# Designing a minibinder for Barrier-to-autointegration factor-like protein

The target is Barrier-to-autointegration factor-like protein from Protostomia.

Target sequence: MSTTSQKRRNFVSEPMGNKHVSTLPGIGEALGERLERRGYDKASKLLGEFLVHNKDKTLFTETLQKNCGANRKQASDCYDALKDWSDAFL

Starting binder: SEEERNASLKEVLKNMNPSQIAALLAHKVSKDPEVVKIVKEDDEDEAVEKAWDYLKGKSYFQIILERLGGDEKKLREVLRTALRMLRKKLQ

The two are predicted to dock like this:
Amino acid sequence: MSTTSQKRRNFVSEPMGNKHVSTLPGIGEALGERLERRGYDKASKLLGEFLVHNKDKTLFTETLQKNCGANRKQASDCYDALKDWSDAFL
Amino acid sequence: SEEERNASLKEVLKNMNPSQIAALLAHKVSKDPEVVKIVKEDDEDEAVEKAWDYLKGKSYFQIILERLGGDEKKLREVLRTALRMLRKKLQ
């Protein structure tokens, strides 16, 4: 079982590929299922939303809270992982 | 490596719509001093043409073209959008 810090390190250390959205820090099984029902089954689909919001943390986190009910901490963890990943791989 | 970045790019592009592709392109070019200079010094129409001529030699630009089905008109529209996003960010 990975800690949140370990989950983040695992996510940002390798290409995103076709990883499920629940591999993102802050996104567990319940939030992942809700996101999946809204068409966000892959982490790369949330990357797209992150980029469209011009990497604005407030806009992205508010969108995530609306779409799956993530709390502030969960949404922030997800944002930080996407930012770190995009800095490393894009 | 560039090869890893290109592979990652191909994978993530599969799940993106044109607006997201433009945002991805804006991210890529924001790190390129030549494109930043073009955006700062030229109006929109001229910037698109100059950036096109410069970017056509970049592997990531050709990967995006391929994702768009080789449609150069569509890629020019995506590029225009990306440069608008970059210009706004630079202000």

All structures and binding effects described here are computed predictions, not measurements.

## The binder's second helix

Binder Ala23, in the second helix, rests against target Leu51 and Val52. Could Ala23→Leu weaken the interaction with the target?

Result: Yes, it likely weakens it greatly. The variant cannot be placed reliably on the target, which suggests that leucine needs more room than this spot offers. The starting binder remains the reference, the best design so far and the basis for the next variant.

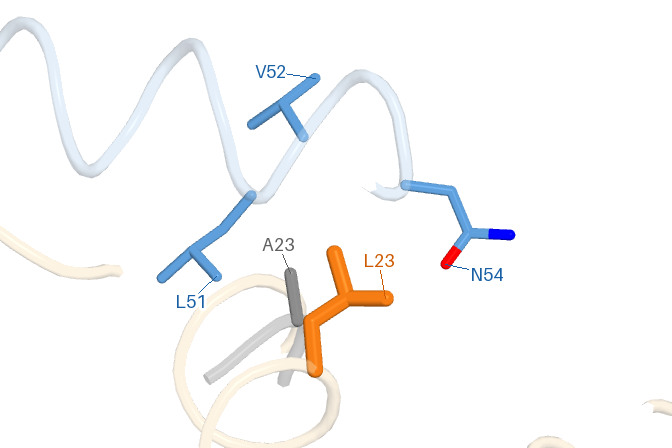
Ala23→Leu near target Leu51, Val52 and Asn54, with the old side chain gray, the new one orange and target residues blue. Here and below, any dashes link polar atoms that lie close in one sampled model; a bond that most other predictions lack is treated as absent in the text.

One helical turn earlier, binder Gln20 lies against target Gly48 and Val52. Would Gln20→Leu compromise the binder's hold on the target?

Result: Yes, the predicted hold loosens, and the reference stands. Leucine keeps the same partners, but the first helix's contacts change: binder Ser8 gains target Phe89, for example, while binder Asn15 loses target Ser44 and Lys45. With target Lys45 and Glu49 nearby, this position may suit a polar side chain better.

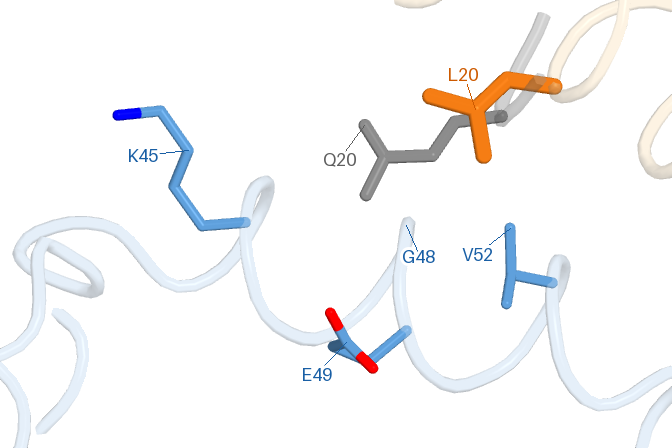
Gln20→Leu beside target Lys45, Gly48, Glu49 and Val52.

Further along the helix, binder His27 touches target Leu51, Ser86 and Leu90 and hydrogen-bonds to target Lys55. Does His27→Tyr leave binding intact?

Result: Yes, predicted binding is essentially untouched. Tyrosine keeps the packing and trades the Lys55 bond for hydrogen bonds to the backbone and side chain of target Asp87. One polar ring seems able to stand in for another. The reference keeps histidine.

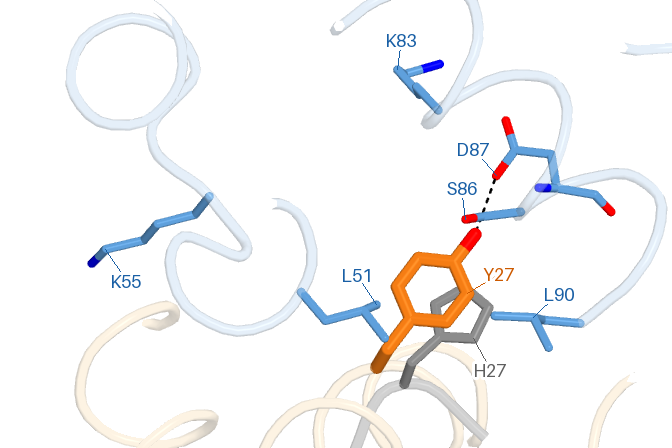
His27→Tyr among target Leu51, Lys55, Ser86, Asp87 and Leu90.

Binder Leu24, on the same helix, meets target Leu51. In terms of binding, is the Leu24→Arg variant an improvement or a regression over the reference?

Result: A large predicted regression, so leucine stays. No dependable bound arrangement emerges. Arginine probably pushes a charge into the nonpolar patch around target Leu51, where shedding its surrounding water would be costly.

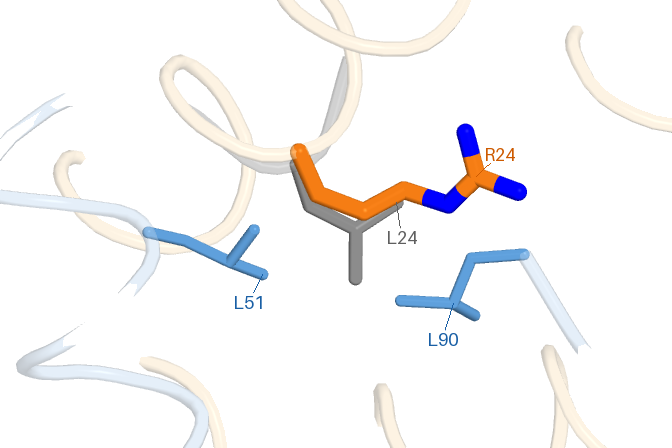
Leu24→Arg with target Leu51 and Leu90.

The methyl group of binder Ala23 faces target Leu51 and Val52. Does the Ala23→Trp variant lose affinity for the target?

Result: Yes, predicted affinity falls sharply, and alanine is retained. Tryptophan still touches those residues, but binder Gln20 loses target Val52, and binder His27 loses target Lys55 and Ser86. The bulky ring may prop the helix away from the surface, consistent with the crowding inferred for leucine.

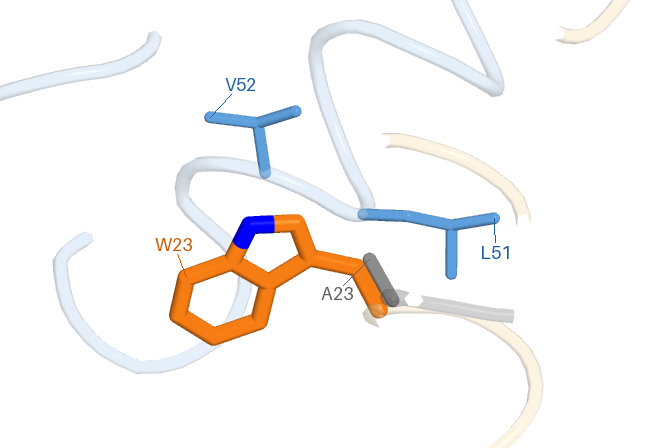
Ala23→Trp facing target Leu51 and Val52.

Binder Ser19, early in the second helix, only grazes target Val52, while binder Ala23 sits on target Leu51 and Val52. Could Ser19→Leu/Ala23→Leu weaken the interaction?

Result: Yes, it is predicted to weaken it severely, and neither substitution is kept. The modelled complex has no trustworthy arrangement. Ala23→Leu behaves this way by itself, so the pair reveals little about leucine at position 19.

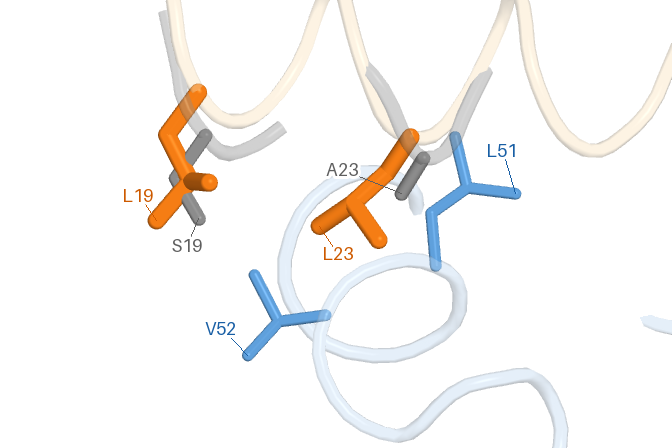
Ser19→Leu/Ala23→Leu beside target Leu51 and Val52.

Binder His27 contacts target Leu51, Lys55, Ser86 and Leu90, whereas binder Ile63, in the fifth helix, has no consistent contact with the target. Would His27→Tyr/Ile63→Val compromise the binder's hold?

Result: Unlikely; the predicted hold stays about the same, and the reference is unchanged. Tyrosine again preserves the packing and bonds to target Asp87, while valine makes no lasting target contact. Since tyrosine alone is also neutral, shortening residue 63 appears to matter little.

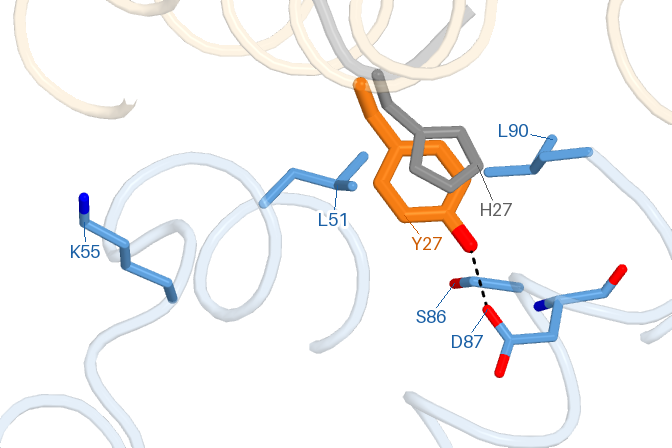
The His27→Tyr substitution with target Leu51, Lys55, Ser86, Asp87 and Leu90.

## Around the loop leading into the second helix

Binder Met16, in the loop between the first and second helices, leans on target Leu47. Does Met16→Phe leave binding intact?

Result: Yes, and it improves predicted binding. Phenylalanine keeps target Leu47 and also reaches Gly48 and Leu51. Elsewhere, binder Arg5 gains a hydrogen bond to the backbone of target Asp87, and binder Leu24 meets target Leu90. Glycine has no side chain, so the flat ring plausibly fills a shallow hollow between the target's leucines. This variant becomes the reference.

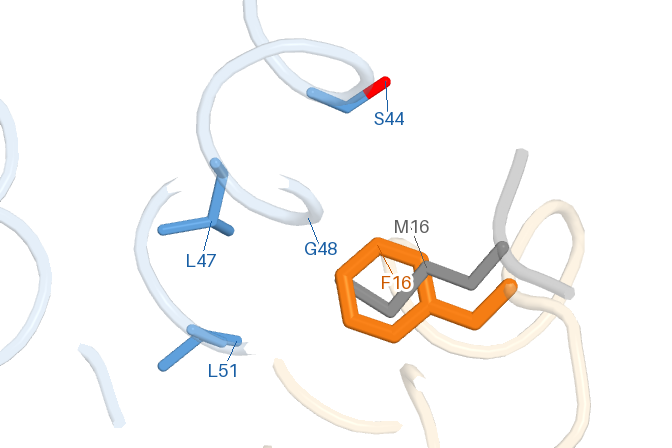
Met16→Phe near target Ser44, Leu47, Gly48 and Leu51.

Binder Ser19 makes only glancing contact with target Val52. For binding, is Ser19→Asn an improvement or a regression over the new reference?

Result: Neither; it is predicted to perform on par, and serine stays. Asparagine likewise just brushes Val52. Binder Gln20 gains a hydrogen bond to target Glu49, while binder His27 loses its packing with target Ser86 and binder Met85 loses target Asn54. This edge position seems to accept another modest polar side chain.

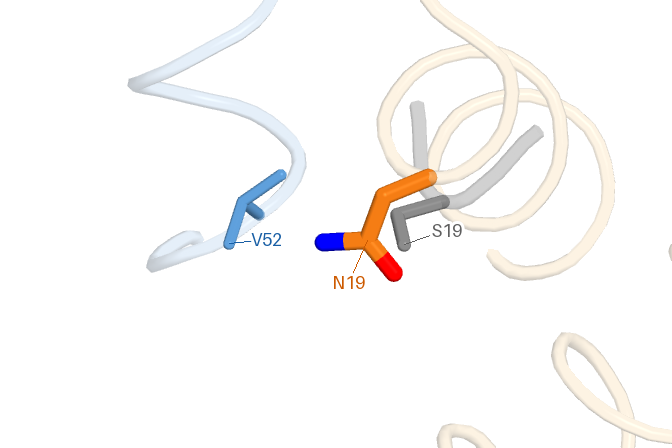
Ser19→Asn next to target Val52.

Binder Leu9, in the first helix, lightly brushes target Leu90, and binder Gln20 covers target Gly48 and Val52. Does the Leu9→Glu/Gln20→Tyr variant lose affinity?

Result: Yes, much of the predicted affinity is lost, and the pair is dropped. The binder's placement becomes uncertain. Glutamate could be unwelcome near the target's terminal leucine and its carboxylate, or tyrosine could crowd the target helix, but their effects cannot be separated.

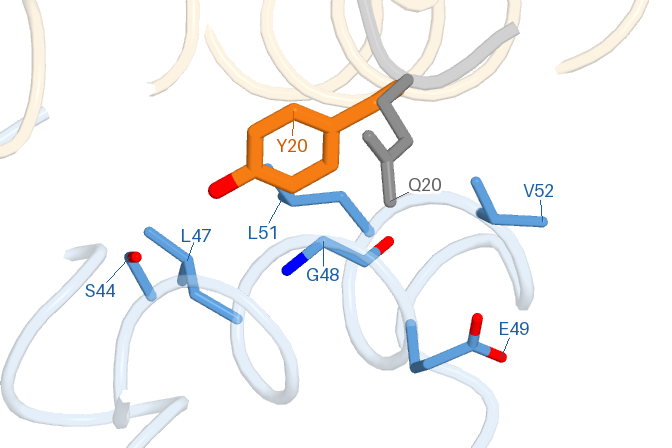
Gln20→Tyr, with the variant overlaid on the reference's pose, near target Leu47, Gly48, Glu49, Leu51 and Val52.

In the reference, binder Gln20 still rests on target Gly48 and Val52. Could Gln20→Arg weaken the interaction with the target?

Result: Unlikely; it is expected to strengthen it. Arginine keeps that packing, forms a salt bridge with target Glu49 and hydrogen-bonds to the backbone of target Lys45. Its long stem can lie on the surface while its positive tip reaches polar partners. This apparently outweighs the packing lost between binder Phe16 and target Leu47, and between binder Leu24 and target Leu90. The reference now carries Phe16 and Arg20.

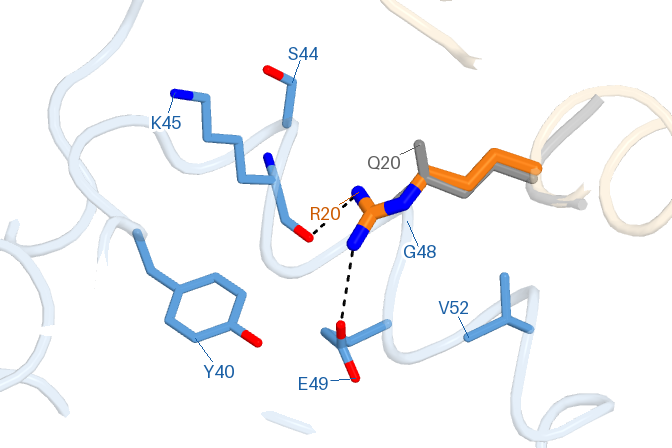
Gln20→Arg among target Lys45, Gly48, Glu49 and Val52.

Next door, binder Ser19 is scarcely in contact with target Val52. Would Ser19→Tyr compromise the binder's hold?

Result: Yes, the computed hold is far weaker, so serine remains. Tyrosine does settle against Val52, but binder Arg20 loses its bond to the backbone of target Lys45, and binder Met85 no longer packs against target Asn54. Accommodating the ring may shift the binder, so that a local contact comes at a cost elsewhere.

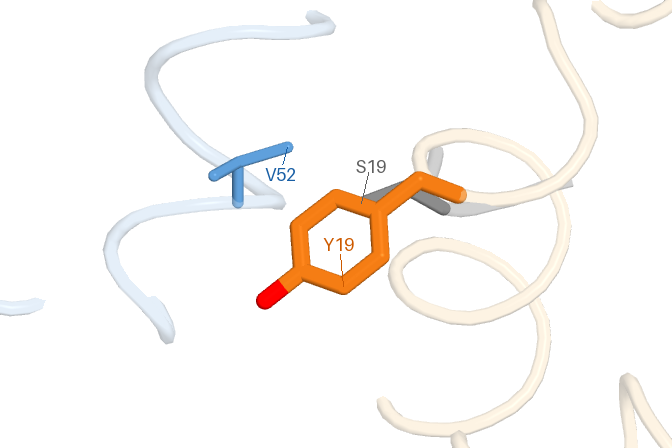
Ser19→Tyr alongside target Val52.

## Opposite the target's Leu51 and Val52

Binder Arg20 lies over target Gly48 and Val52 and bonds to target Glu49 and the Lys45 backbone; binder Ala23 meets target Leu51 and Val52. Does Arg20→Pro/Ala23→Leu leave binding intact?

Result: No, it badly impairs predicted binding, and the reference holds. No reliable docking is found. Proline cannot form the salt bridge and may distort the helix, but leucine at 23 is already damaging alone, so proline's share is unknown.

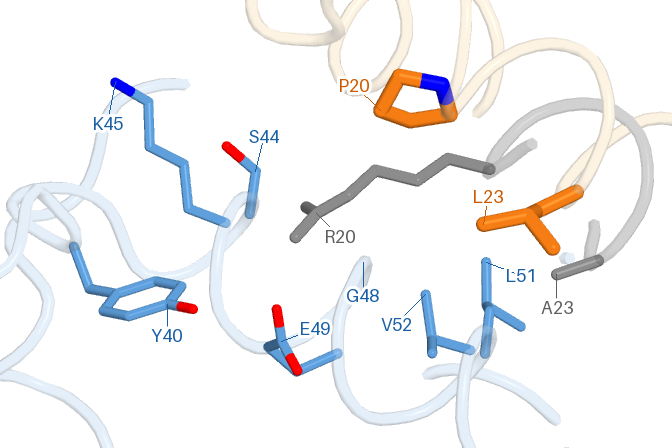
Arg20→Pro/Ala23→Leu with target Lys45, Gly48, Glu49, Leu51 and Val52.

With binder Phe16 and Arg20 in place, Ala23 still contacts target Leu51 and Val52. Is Ala23→Leu an improvement or a regression for binding in this setting?

Result: A large predicted regression, and alanine stays. Leucine touches Val52 but not Leu51. Binder Arg20 loses target Val52 and the Lys45 backbone, and binder Leu24 loses target Leu51, although binder Asn15 gains a bond to target Asn18. Extra bulk again seems to displace its neighbors, even in a better-ranked design.

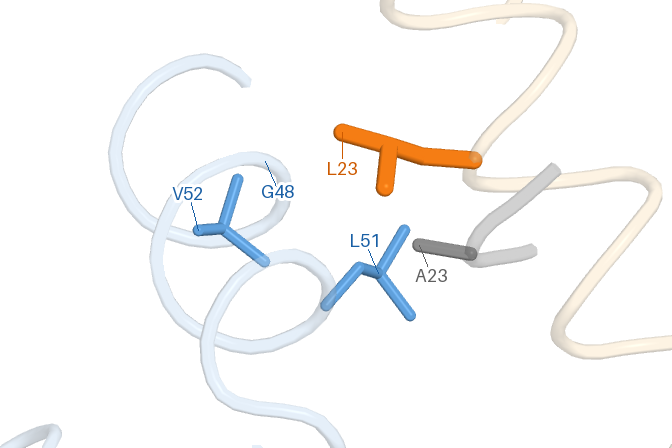
Ala23→Leu opposite target Gly48, Leu51 and Val52.

## Across the binder's first and second helices

Binder Arg5, in the first helix, hydrogen-bonds to the backbone of target Asp87 and lies against target Leu90. Does the Arg5→Trp variant lose affinity?

Result: Yes, modelled affinity drops steeply, so arginine is kept. Tryptophan contacts target Phe89 and Leu90 without making the backbone bond. Other contacts rearrange: binder Ser8 trades target Phe89 for Pro15, binder Glu11 gains target Gly17, and binder Val12 loses target Trp85. The target's acidic chain end may favor a flexible, positive hydrogen-bond donor over a large ring.

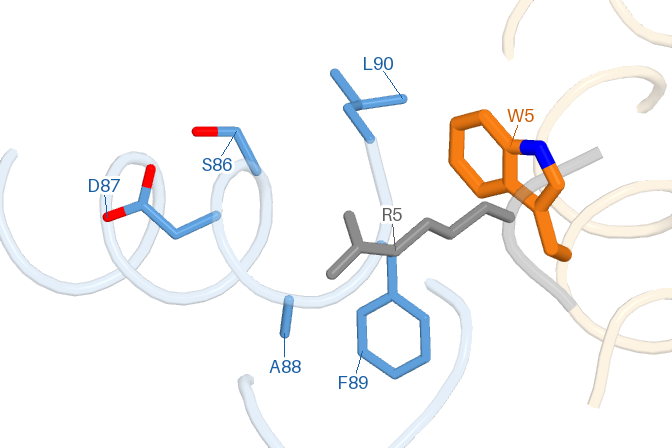
Arg5→Trp beside target Ser86, Asp87, Ala88, Phe89 and Leu90.

In the second helix, binder Arg20 pairs with target Glu49 and contacts target Lys45, Gly48 and Val52, while binder Ala23 touches target Leu51 and Val52. Could Arg20→Gln/Ala23→Gly weaken the interaction?

Result: Unlikely; it is predicted to strengthen it, and this variant becomes the reference. Glutamine keeps target Gly48 and Val52 but gives up the salt bridge and backbone bond, and glycine only skims target Leu51. Binder Ser8, Glu11 and Phe16 gain packing with target Trp85, Gly17 and Leu47, respectively.

Only Gly23 distinguishes this design from the earlier, lower-ranked Met16→Phe variant, which points to glycine as the helpful change. Removing the methyl group may let the binder sit closer, despite glycine's usual cost to helix stability. Arg20 together with Gly23 is untested.

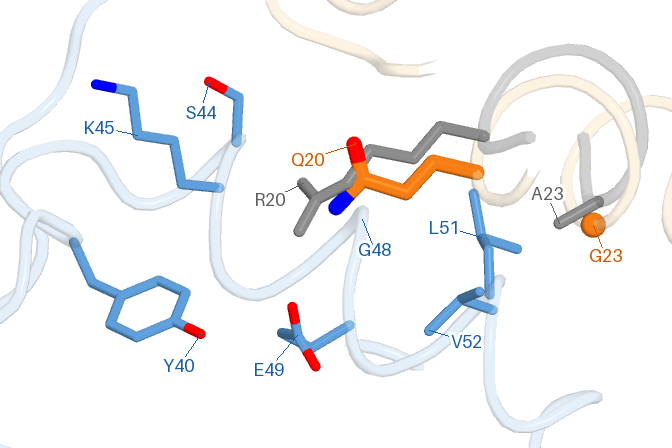
Arg20→Gln/Ala23→Gly near target Lys45, Gly48, Glu49, Leu51 and Val52.

## The whole interface

The best design overall carries Met16→Phe/Ala23→Gly and is predicted to bind far better than the starting binder.

Final binder: SEEERNASLKEVLKNFNPSQIAGLLAHKVSKDPEVVKIVKEDDEDEAVEKAWDYLKGKSYFQIILERLGGDEKKLREVLRTALRMLRKKLQ

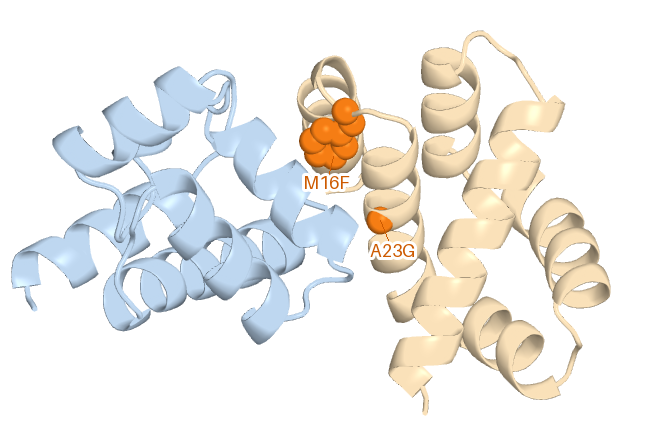
The final complex, with the target pale blue, the binder pale orange and the Met16→Phe/Ala23→Gly changes as orange spheres.

The predictions favor close nonpolar packing on the target helix bearing Leu47, Gly48, Leu51 and Val52. On the binder, that means phenylalanine at 16, leucine at 24 and minimal bulk at 23, where glycine fares best. Position 20 suits a long side chain with a polar tip: arginine beats glutamine alongside Ala23, and glutamine serves well alongside Gly23.

Around this core, the predictions favor binder Arg5 against the target's chain end, histidine or tyrosine at 27, and a small polar residue at 19. Binder Lys28 also bonds to the backbone of target Leu90, and binder Met85 and Lys89 engage target Asn54, though no variant tests their importance.

The changes to avoid in the binder, as computed, are bulky side chains at 23, arginine at 24, leucine at 20, tyrosine at 19 and tryptophan at 5. A larger side chain appears to help only where the target has both room and matching chemistry for it.